# Replacements in a minibinder against a Flavobacteriaceae LTD domain-containing protein

Target, an LTD domain-containing protein from Flavobacteriaceae: MKKYYFILLSIFIYSCSEDKATLPEELPPENNFSTEIFFSEYIEGTSFNKALEIVNLTGENIDLEAEAYSIRKQSNGAGDWMGEVILQGNLAHNSTFVIANESADISEITSKSNQLKTGAPLDFNGNDPVGLFKDGELVDIIGQMDNPEDFAKDQTLRRKQSITEPSLEYKAEDWNVYETNNVEDLSNY

Starting minibinder: NSEKEEIIEILEQQKEILYEVRKILAEEFKSSSDEEEKEELEKIMDAIKDIADEVEFKIEKLQ

The two are predicted to dock like this:
């Protein structure tokens, strides 16, 4: 009987603490937005199951084509950027944009994609850096330029949510690594 | 000019053929239960991707 009273008292104390937690975190909203959109997910799945996700935390709704956003790859970590695809559509603040290989056969990839592309740059196989470009200038990257070694073969990468800005340098520590064909969080940031 | 346009059209057709071959190999990969065969199919599909990239480079340089 005494053990139940201790358990109930603990629950009561936690309930009071929960009530205090209803106050919104009043962080100043000023300039907490990201300066640019950036990659949030990379899927290097089997066969054609290749996808990229971009997230918009900038505070602005973006017309991707009007702002000249595109993706290119560096084939096998060598040579020039190639295989440009112009991004199309509107990307609202707090939303994601998914682009995938048109021949992907995992139903979640095709159903969650905003845009499909045949071939490059959506045919990466784990050693092709991919870049997000705005007006022909690189703003974000997955993979190390000029390195032909695999960095993400047979992996799904999700950018850690503590990373809220693009980077011109790939740091593997910024990404959580998941198994081949993991699509559980595609289109969910 | 019209000669560059004809070359680009041929290269686009070559790229499409390479993608179609890769799709056939992907179906063989999907249906295989032999891990050694799947590894070889992936190597061939990767080689086709490399050739398609070279075709894409040539198209881009002509445009």
């Amino acid at each position: 009987m005494k053990k139940y009273y201790f358990i109930l008292l603990s629950i009561f104390i936690y309930s009071c603490s929960e009530d205090k937690a209803t106050l919104p975190e009043e962080l100043p909203p000023e300039n907490n937005f990201s300066t640019e959109i950036f990659f949030s997910e990379y899927i290097e799945g089997t066969s054609f199951n290749k996808a990229l996700e971009i997230v918009n935390l900038t505070g602005e709704n973006i017309d991707l084509e009007a702002e000249a956003y595109s993706i290119r790859k560096q084939s096998n970590g060598a040579g020039d950027w190639m295989g440009e695809v112009i991004l199309q559509g509107n990307l609202a603040h707090n939303s994601t944009f998914v682009i995938a290989n048109e021949s992907a056969d995992i139903s979640e990839i095709t159903s969650k994609s905003n845009q499909l592309k045949t071939g490059a740059p959506l045919d990466f196989n784990g050693n092709d850096p991919v870049g997000l470009f705005k007006d022909g200038e690189l703003v974000d990257i997955i993979g190390q330029m000029d390195n032909p070694e695999d960095f993400a073969k047979d992996q799904t990468l999700r950018r850690k949510q503590s990373i809220t800005e693009p980077s011109l340098e790939y740091k593997a520590e910024d990404w959580n690594v998941y198994e081949t064909n993991n699509v559980e969080d595609l289109s969910n940031y | 000019n019209s000669e560059k346009e004809e070359i680009i059209e041929i290269l686009e057709q070559q790229k499409e053929i390479l993608y179609e071959v890769r799709k056939i190999l992907a179906e063989e990969f999907k249906s295989s239960s032999d891990e050694e065969e799947k590894e070889e199919l992936e190597k061939i599909m990767d080689a086709i991707k490399d050739i398609a990239d070279e075709v894409e480079f040539k198209i881009e340089k002509l445009q």

All structures and binding outcomes here are computed predictions, not measurements.

## 1. A26K and D53V

With A26K and D53V, the binder is predicted to bind far less tightly than the starting design, which remains the incumbent. No reliable complex emerges. In the incumbent, A26 on helix 1 rests against target F48, while D53 on helix 2 forms a salt bridge with target K73 and a hydrogen bond with S75. Valine can make neither bond, and lysine may crowd F48.

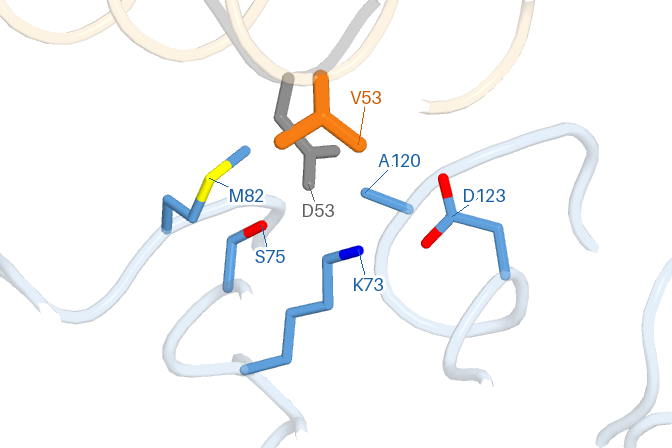
D53V beside target K73, S75, M82 and D123, with the old side chain gray, the new one orange and target residues blue. Dashes in these pictures mark polar contacts in a single prediction; the text follows the consensus of the predictions, so the two can differ.

## 2. E56Q and F57L

The E56Q, F57L mutant shows better predicted binding and becomes the incumbent. Both helix 2 positions still lie against target M82, though leucine gives up the phenylalanine's contacts with target S75 and D80. A neutral glutamine and a smaller aliphatic side chain may suit this methionine in an acidic loop, but their contributions cannot be separated.

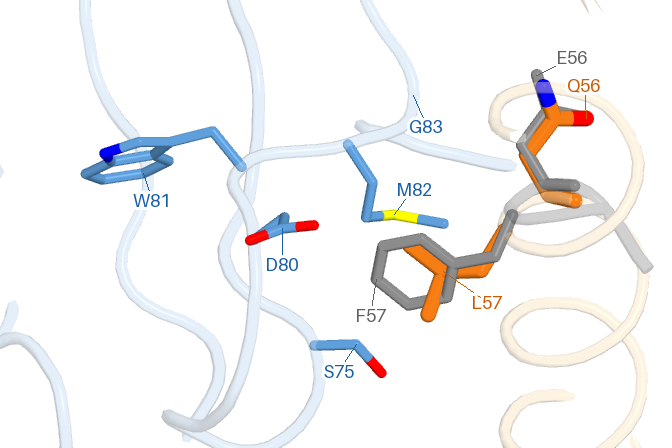
F57L and E56Q near target S75, D80 and M82.

## 3. Y19H and Q56A

For Y19H with Q56A, the computed outcome is about flat, and the incumbent stays. On helix 1, tyrosine lies against target T118 and G119, whereas histidine meets T118 and F48. Alanine only grazes target M82. Elsewhere, binder R22 gains a salt bridge to target D123 and binder K30 loses its bridge to target D105, so gains and losses may cancel.

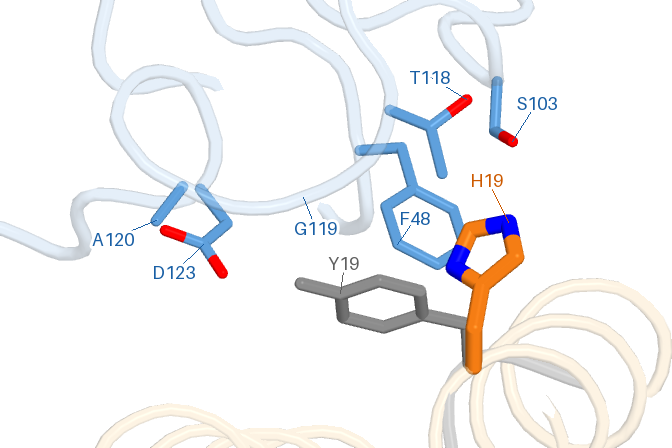
Y19H among target F48, T118 and G119.

## 4. F29W and D46E

F29W and D46E leave the binder's modelled hold about as it was, and neither is kept. Tryptophan on helix 1 settles against target T46, which phenylalanine only brushes. Glutamate on helix 2 preserves the aspartate's hydrogen bond to target N125. Both sites seem to have room for a larger relative, with no evident benefit.

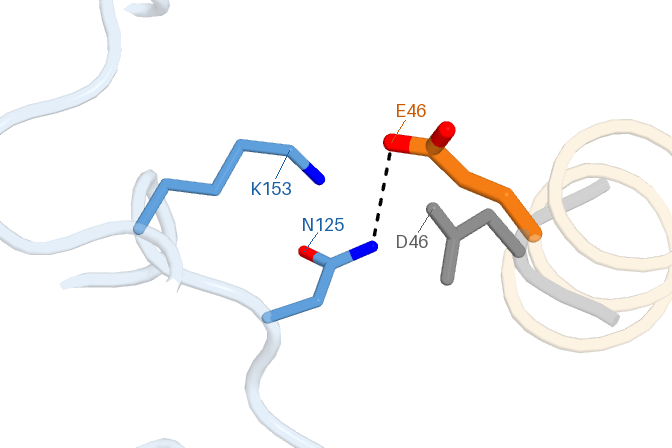
D46E with target N125 and K153.

## 5. Y19N and D53Q

Carrying Y19N and D53Q, the binder is expected to bind far more weakly, so the incumbent stands. The model cannot place this mutant with confidence. Asparagine offers less surface than tyrosine to target T118 and G119. Glutamine can hydrogen-bond but lacks the charge to pair with target K73.

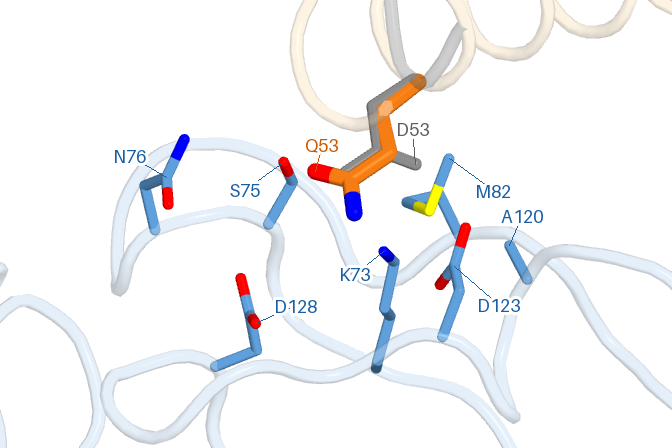
D53Q, laid onto the earlier design's pose, near target K73, S75 and D128.

## 6. K23R and D53E

The K23R, D53E mutant shows much poorer predicted binding and is dropped. Arginine on helix 1 keeps the lysine's contact with target F48 and adds a hydrogen bond to S103. Glutamate retains the bonds to target K73 and S75, so lost bonds do not explain the result. It also presses against target D123, suggesting that a longer acid may crowd a like charge.

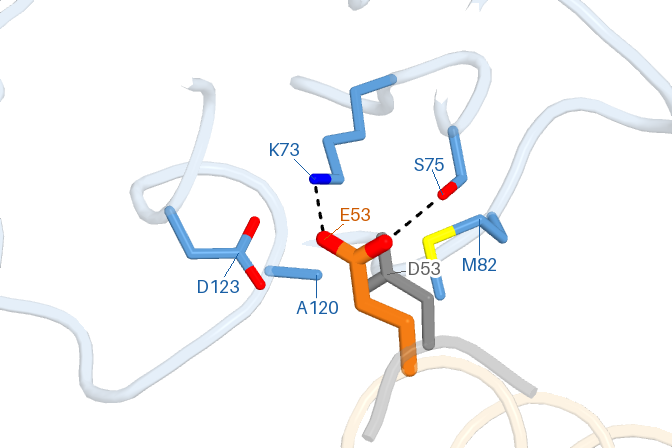
D53E among target K73, S75, M82 and D123.

## 7. D46N and D53W

Against the incumbent, D46N with D53W computes as strongly negative for binding and is discarded. No dependable structure results. Asparagine could in principle keep the hydrogen bond to target N125. Tryptophan seems the likelier problem, putting a large neutral ring where a small acid meets target K73.

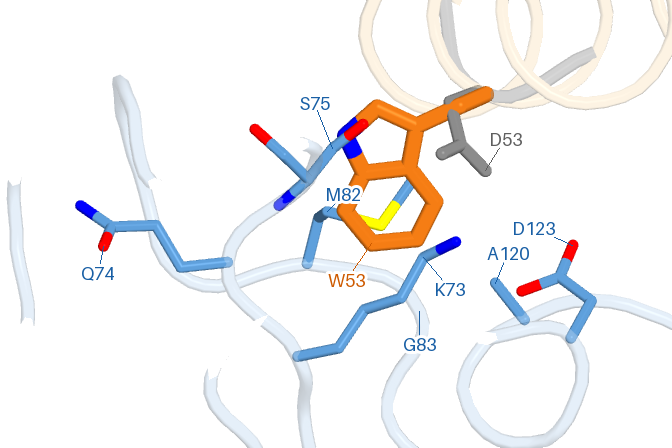
D53W, superimposed on the earlier pose, near target K73, S75 and M82.

## 8. K49T and E60D

K49T and E60D leave the predicted grip roughly unchanged, and the incumbent is retained. On helix 2, K49 bonds with target N125 and D128 but sits near the like charge of target K73. Threonine sheds both the bonds and the repulsion, a possibly even trade, and still touches target D123. Near the helix's end, D60 keeps the hydrogen bond to the backbone of target G83 but loses contact with M82.

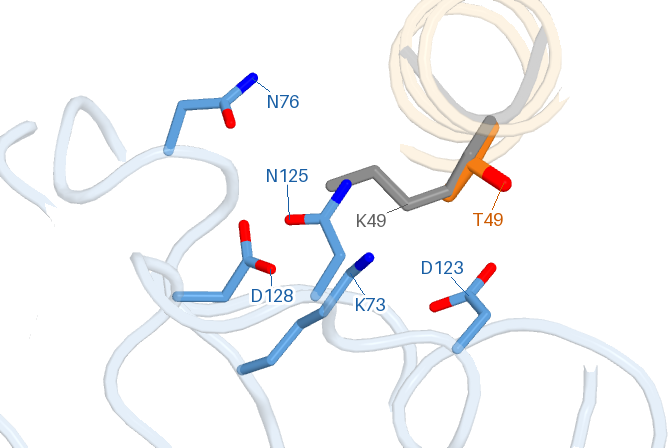
K49T with target K73, D123, N125 and D128.

## 9. E42D and K49H

With E42D and K49H, the binder appears in the model to bind far less tightly, and both are rejected. Neither acid at binder position 42 makes a lasting target contact. Histidine trades the lysine's bonds to target N125 and D128 for hydrogen bonds to K73 and the D123 backbone. The threonine mutant loses the same bonds at little cost, so ring shape may matter. Binder E27 also approaches the like-charged target D105.

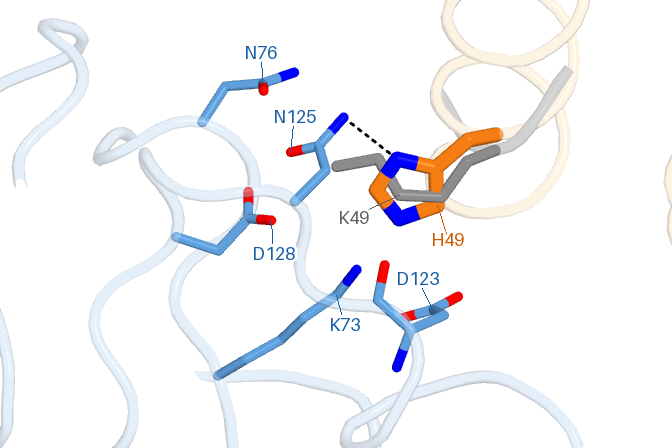
H49 and the lysine it replaces, with target K73, D123, N125 and D128.

## 10. D53G and Q56F

The D53G, Q56F mutant shows far poorer computed binding and is set aside. Its placement is uncertain. Phenylalanine could plausibly pack against target M82, as Q56 does, but glycine offers no side chain to target K73 or S75 and tends to destabilize helices.

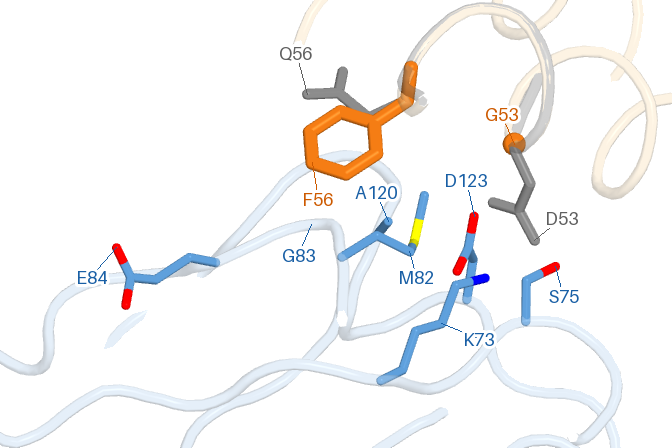
D53G and Q56F, overlaid on the earlier pose, near target K73, S75 and M82.

## 11. K30N and E60W

For K30N with E60W, the computed outcome is sharply negative, and the incumbent holds. On helix 1, asparagine turns the salt bridge with target D105 into a hydrogen bond. Tryptophan lies against target D80, abandoning M82 and the G83 backbone bond. Mutants 3 and 8 lose the D105 bridge with little net effect, which casts more suspicion on E60W.

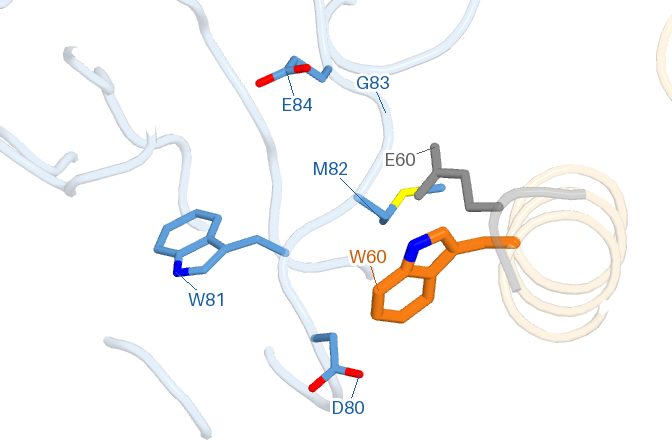
E60W beside target D80, M82 and G83.

## 12. K30H and D53H

K30H and D53H leave the predicted hold far looser, so neither is adopted. No trustworthy binding mode is found. Mostly neutral histidine is a poor stand-in for either charge, the lysine facing target D105 or the aspartate facing target K73.

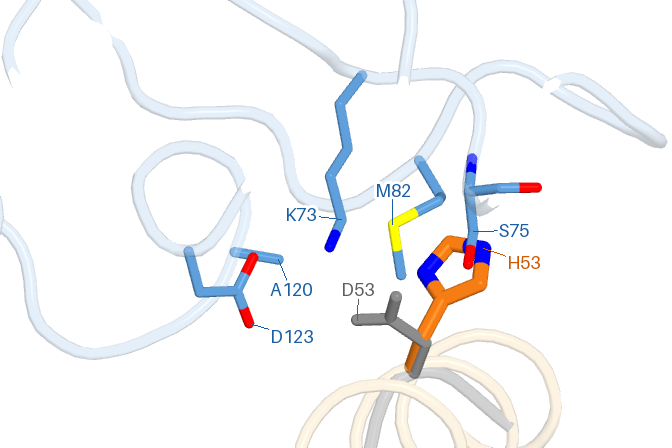
D53H, set onto the earlier pose, with target K73, S75 and D123.

## 13. F29L and D53Y

With F29L and D53Y, the binder is modelled as binding far less tightly, leaving the incumbent in place. The complex is poorly defined. Binder F29 has only a glancing contact with target T46 to lose, so the likelier cause is tyrosine, bulky and uncharged beside target K73.

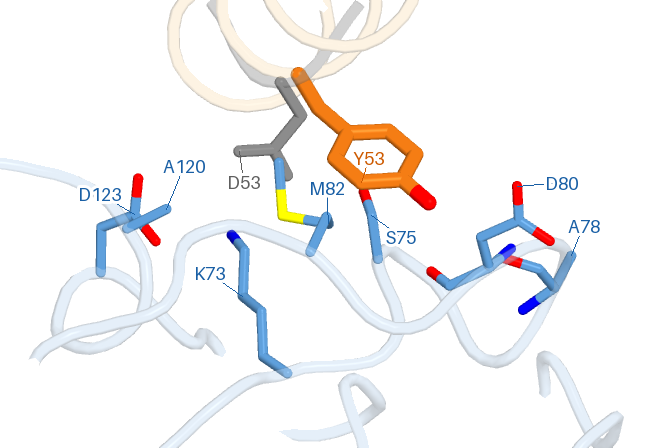
D53Y, laid over the earlier pose, near target K73, S75 and M82.

## 14. D50N and D53Q

The D50N, D53Q mutant shows much weaker predicted binding and is not kept. It has no convincing docked structure. D50 on helix 2 hydrogen-bonds to target N76, which asparagine could also do. This mutant shares D53Q with mutant 5, pointing again to the lost pairing with target K73.

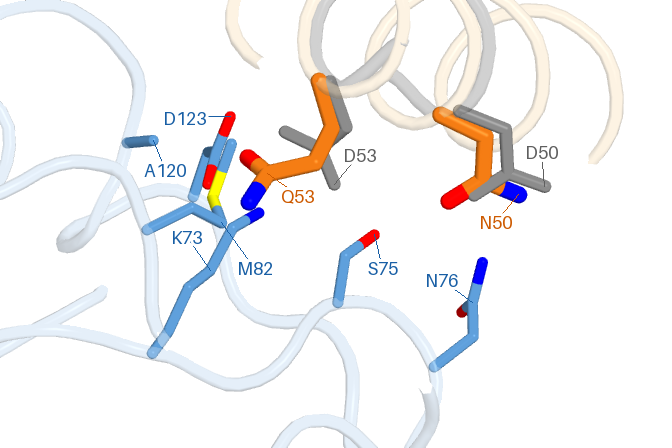
D53Q and D50N, placed on the earlier pose, near target K73, S75 and N76.

## 15. R22M and K49T

For R22M with K49T, the computed outcome is positive, and this mutant becomes the incumbent. On helix 1, methionine keeps the arginine's contact with target F48, offering the ring a nonpolar partner. Threonine again touches target D123 without the repulsion from K73. Binder E42 gains contact with target T46 and a hydrogen bond to the S47 backbone, binder M45 reaches S47, and the D105 salt bridge lapses. K49T is about neutral alongside E60D, which hints at a role for M22 without isolating it.

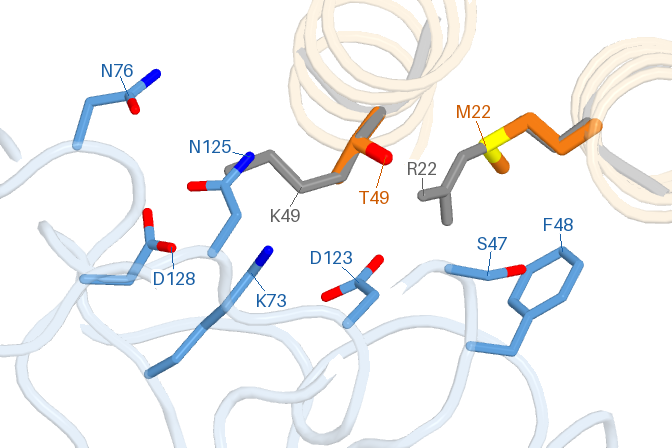
K49T and R22M with target F48, K73, D123 and D128.

## 16. D50Q and D53T

D50Q and D53T leave the expected hold far looser than that of the new incumbent, which stays. The model settles on no credible arrangement. Glutamine may overreach target N76, and threonine, though small and polar, cannot form the salt bridge to target K73.

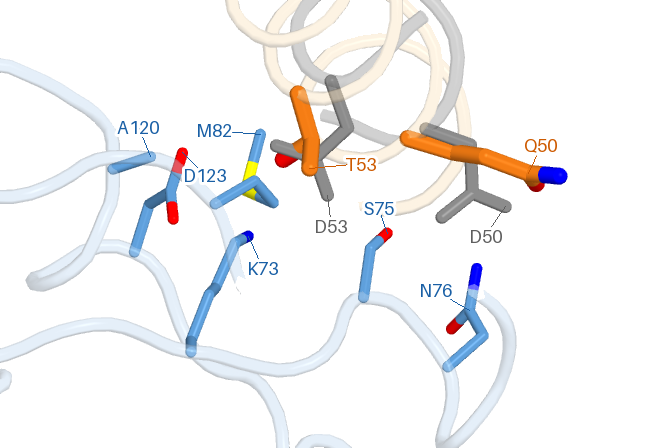
D53T and D50Q, mapped onto the earlier pose, near target K73, S75 and N76.

## 17. A26T and T49Y

With A26T and T49Y, the binder is predicted to bind less tightly, and both are dropped. T26 hydrogen-bonds to target S47 in place of the alanine's contact with F48. Y49 still touches target D123 and reaches K50 and the S47 backbone. Binder K30 regains its bridge to target D105, but binder E42 loses target T46 and S47, and binder M45 loses F48. The larger side chains may disturb the seating around that phenylalanine.

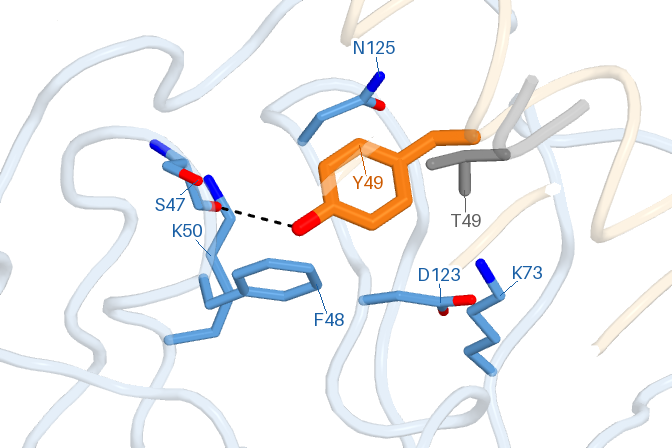
T49Y among target S47, F48, K50 and D123.

## 18. K30I and E60F

The K30I, E60F mutant shows far poorer predicted binding and is rejected. Its position on the target is unresolved. In the incumbent, K30 scarcely reaches target D105, so there seems little to lose there. Phenylalanine cannot make the E60 hydrogen bond to the target G83 backbone, echoing mutant 11.

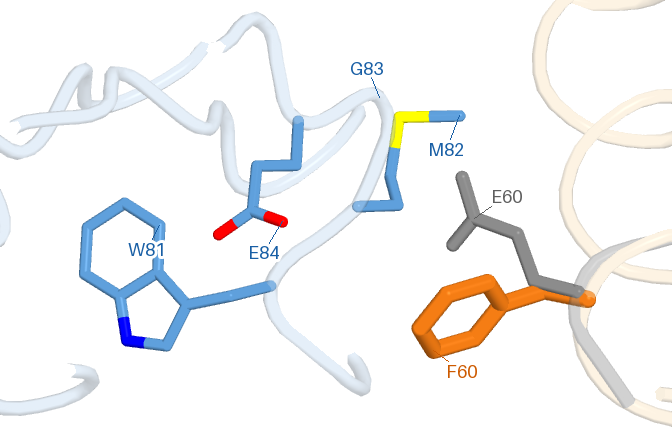
E60F, shown on the earlier pose, beside target M82 and G83.

## The resulting design

The best design is mutant 15, carrying R22M, K49T, E56Q and F57L. It has a confidently modelled interface and is predicted to bind far better than the start.

Final sequence: NSEKEEIIEILEQQKEILYEVMKILAEEFKSSSDEEEKEELEKIMDAITDIADEVQLKIEKLQ

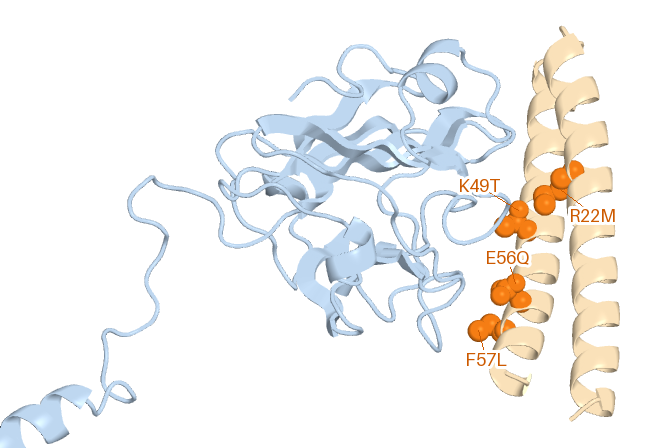
The whole final complex, with the target pale blue, the binder pale orange and side chains that differ from the start as orange spheres.

## What this target wants

The predictions most consistently favor aspartate at binder position 53, pairing with target K73 and hydrogen-bonding to S75. Every mutant that replaces it fares far worse, even with glutamate, although each also carries a second replacement.

Along the rest of helix 2, the favored design has D46 bonding to target N125 and K153, D50 to N76, and a small, neutral T49 against D123. Q56 and L57 cover target M82, while a carboxylate at 60 reaches the G83 backbone.

Around target F48, the predictions favor largely nonpolar packing from binder M22, K23, A26 and M45. Binder F29 and E42 meet target T46 and S47, and binder Y19 covers target T118 and G119. The salt bridge to target D105 appears dispensable.

As far as paired replacements can show, the changes to avoid are any substitution at binder position 53, aromatic rings at 49 or 60, and side chains larger than alanine at 26.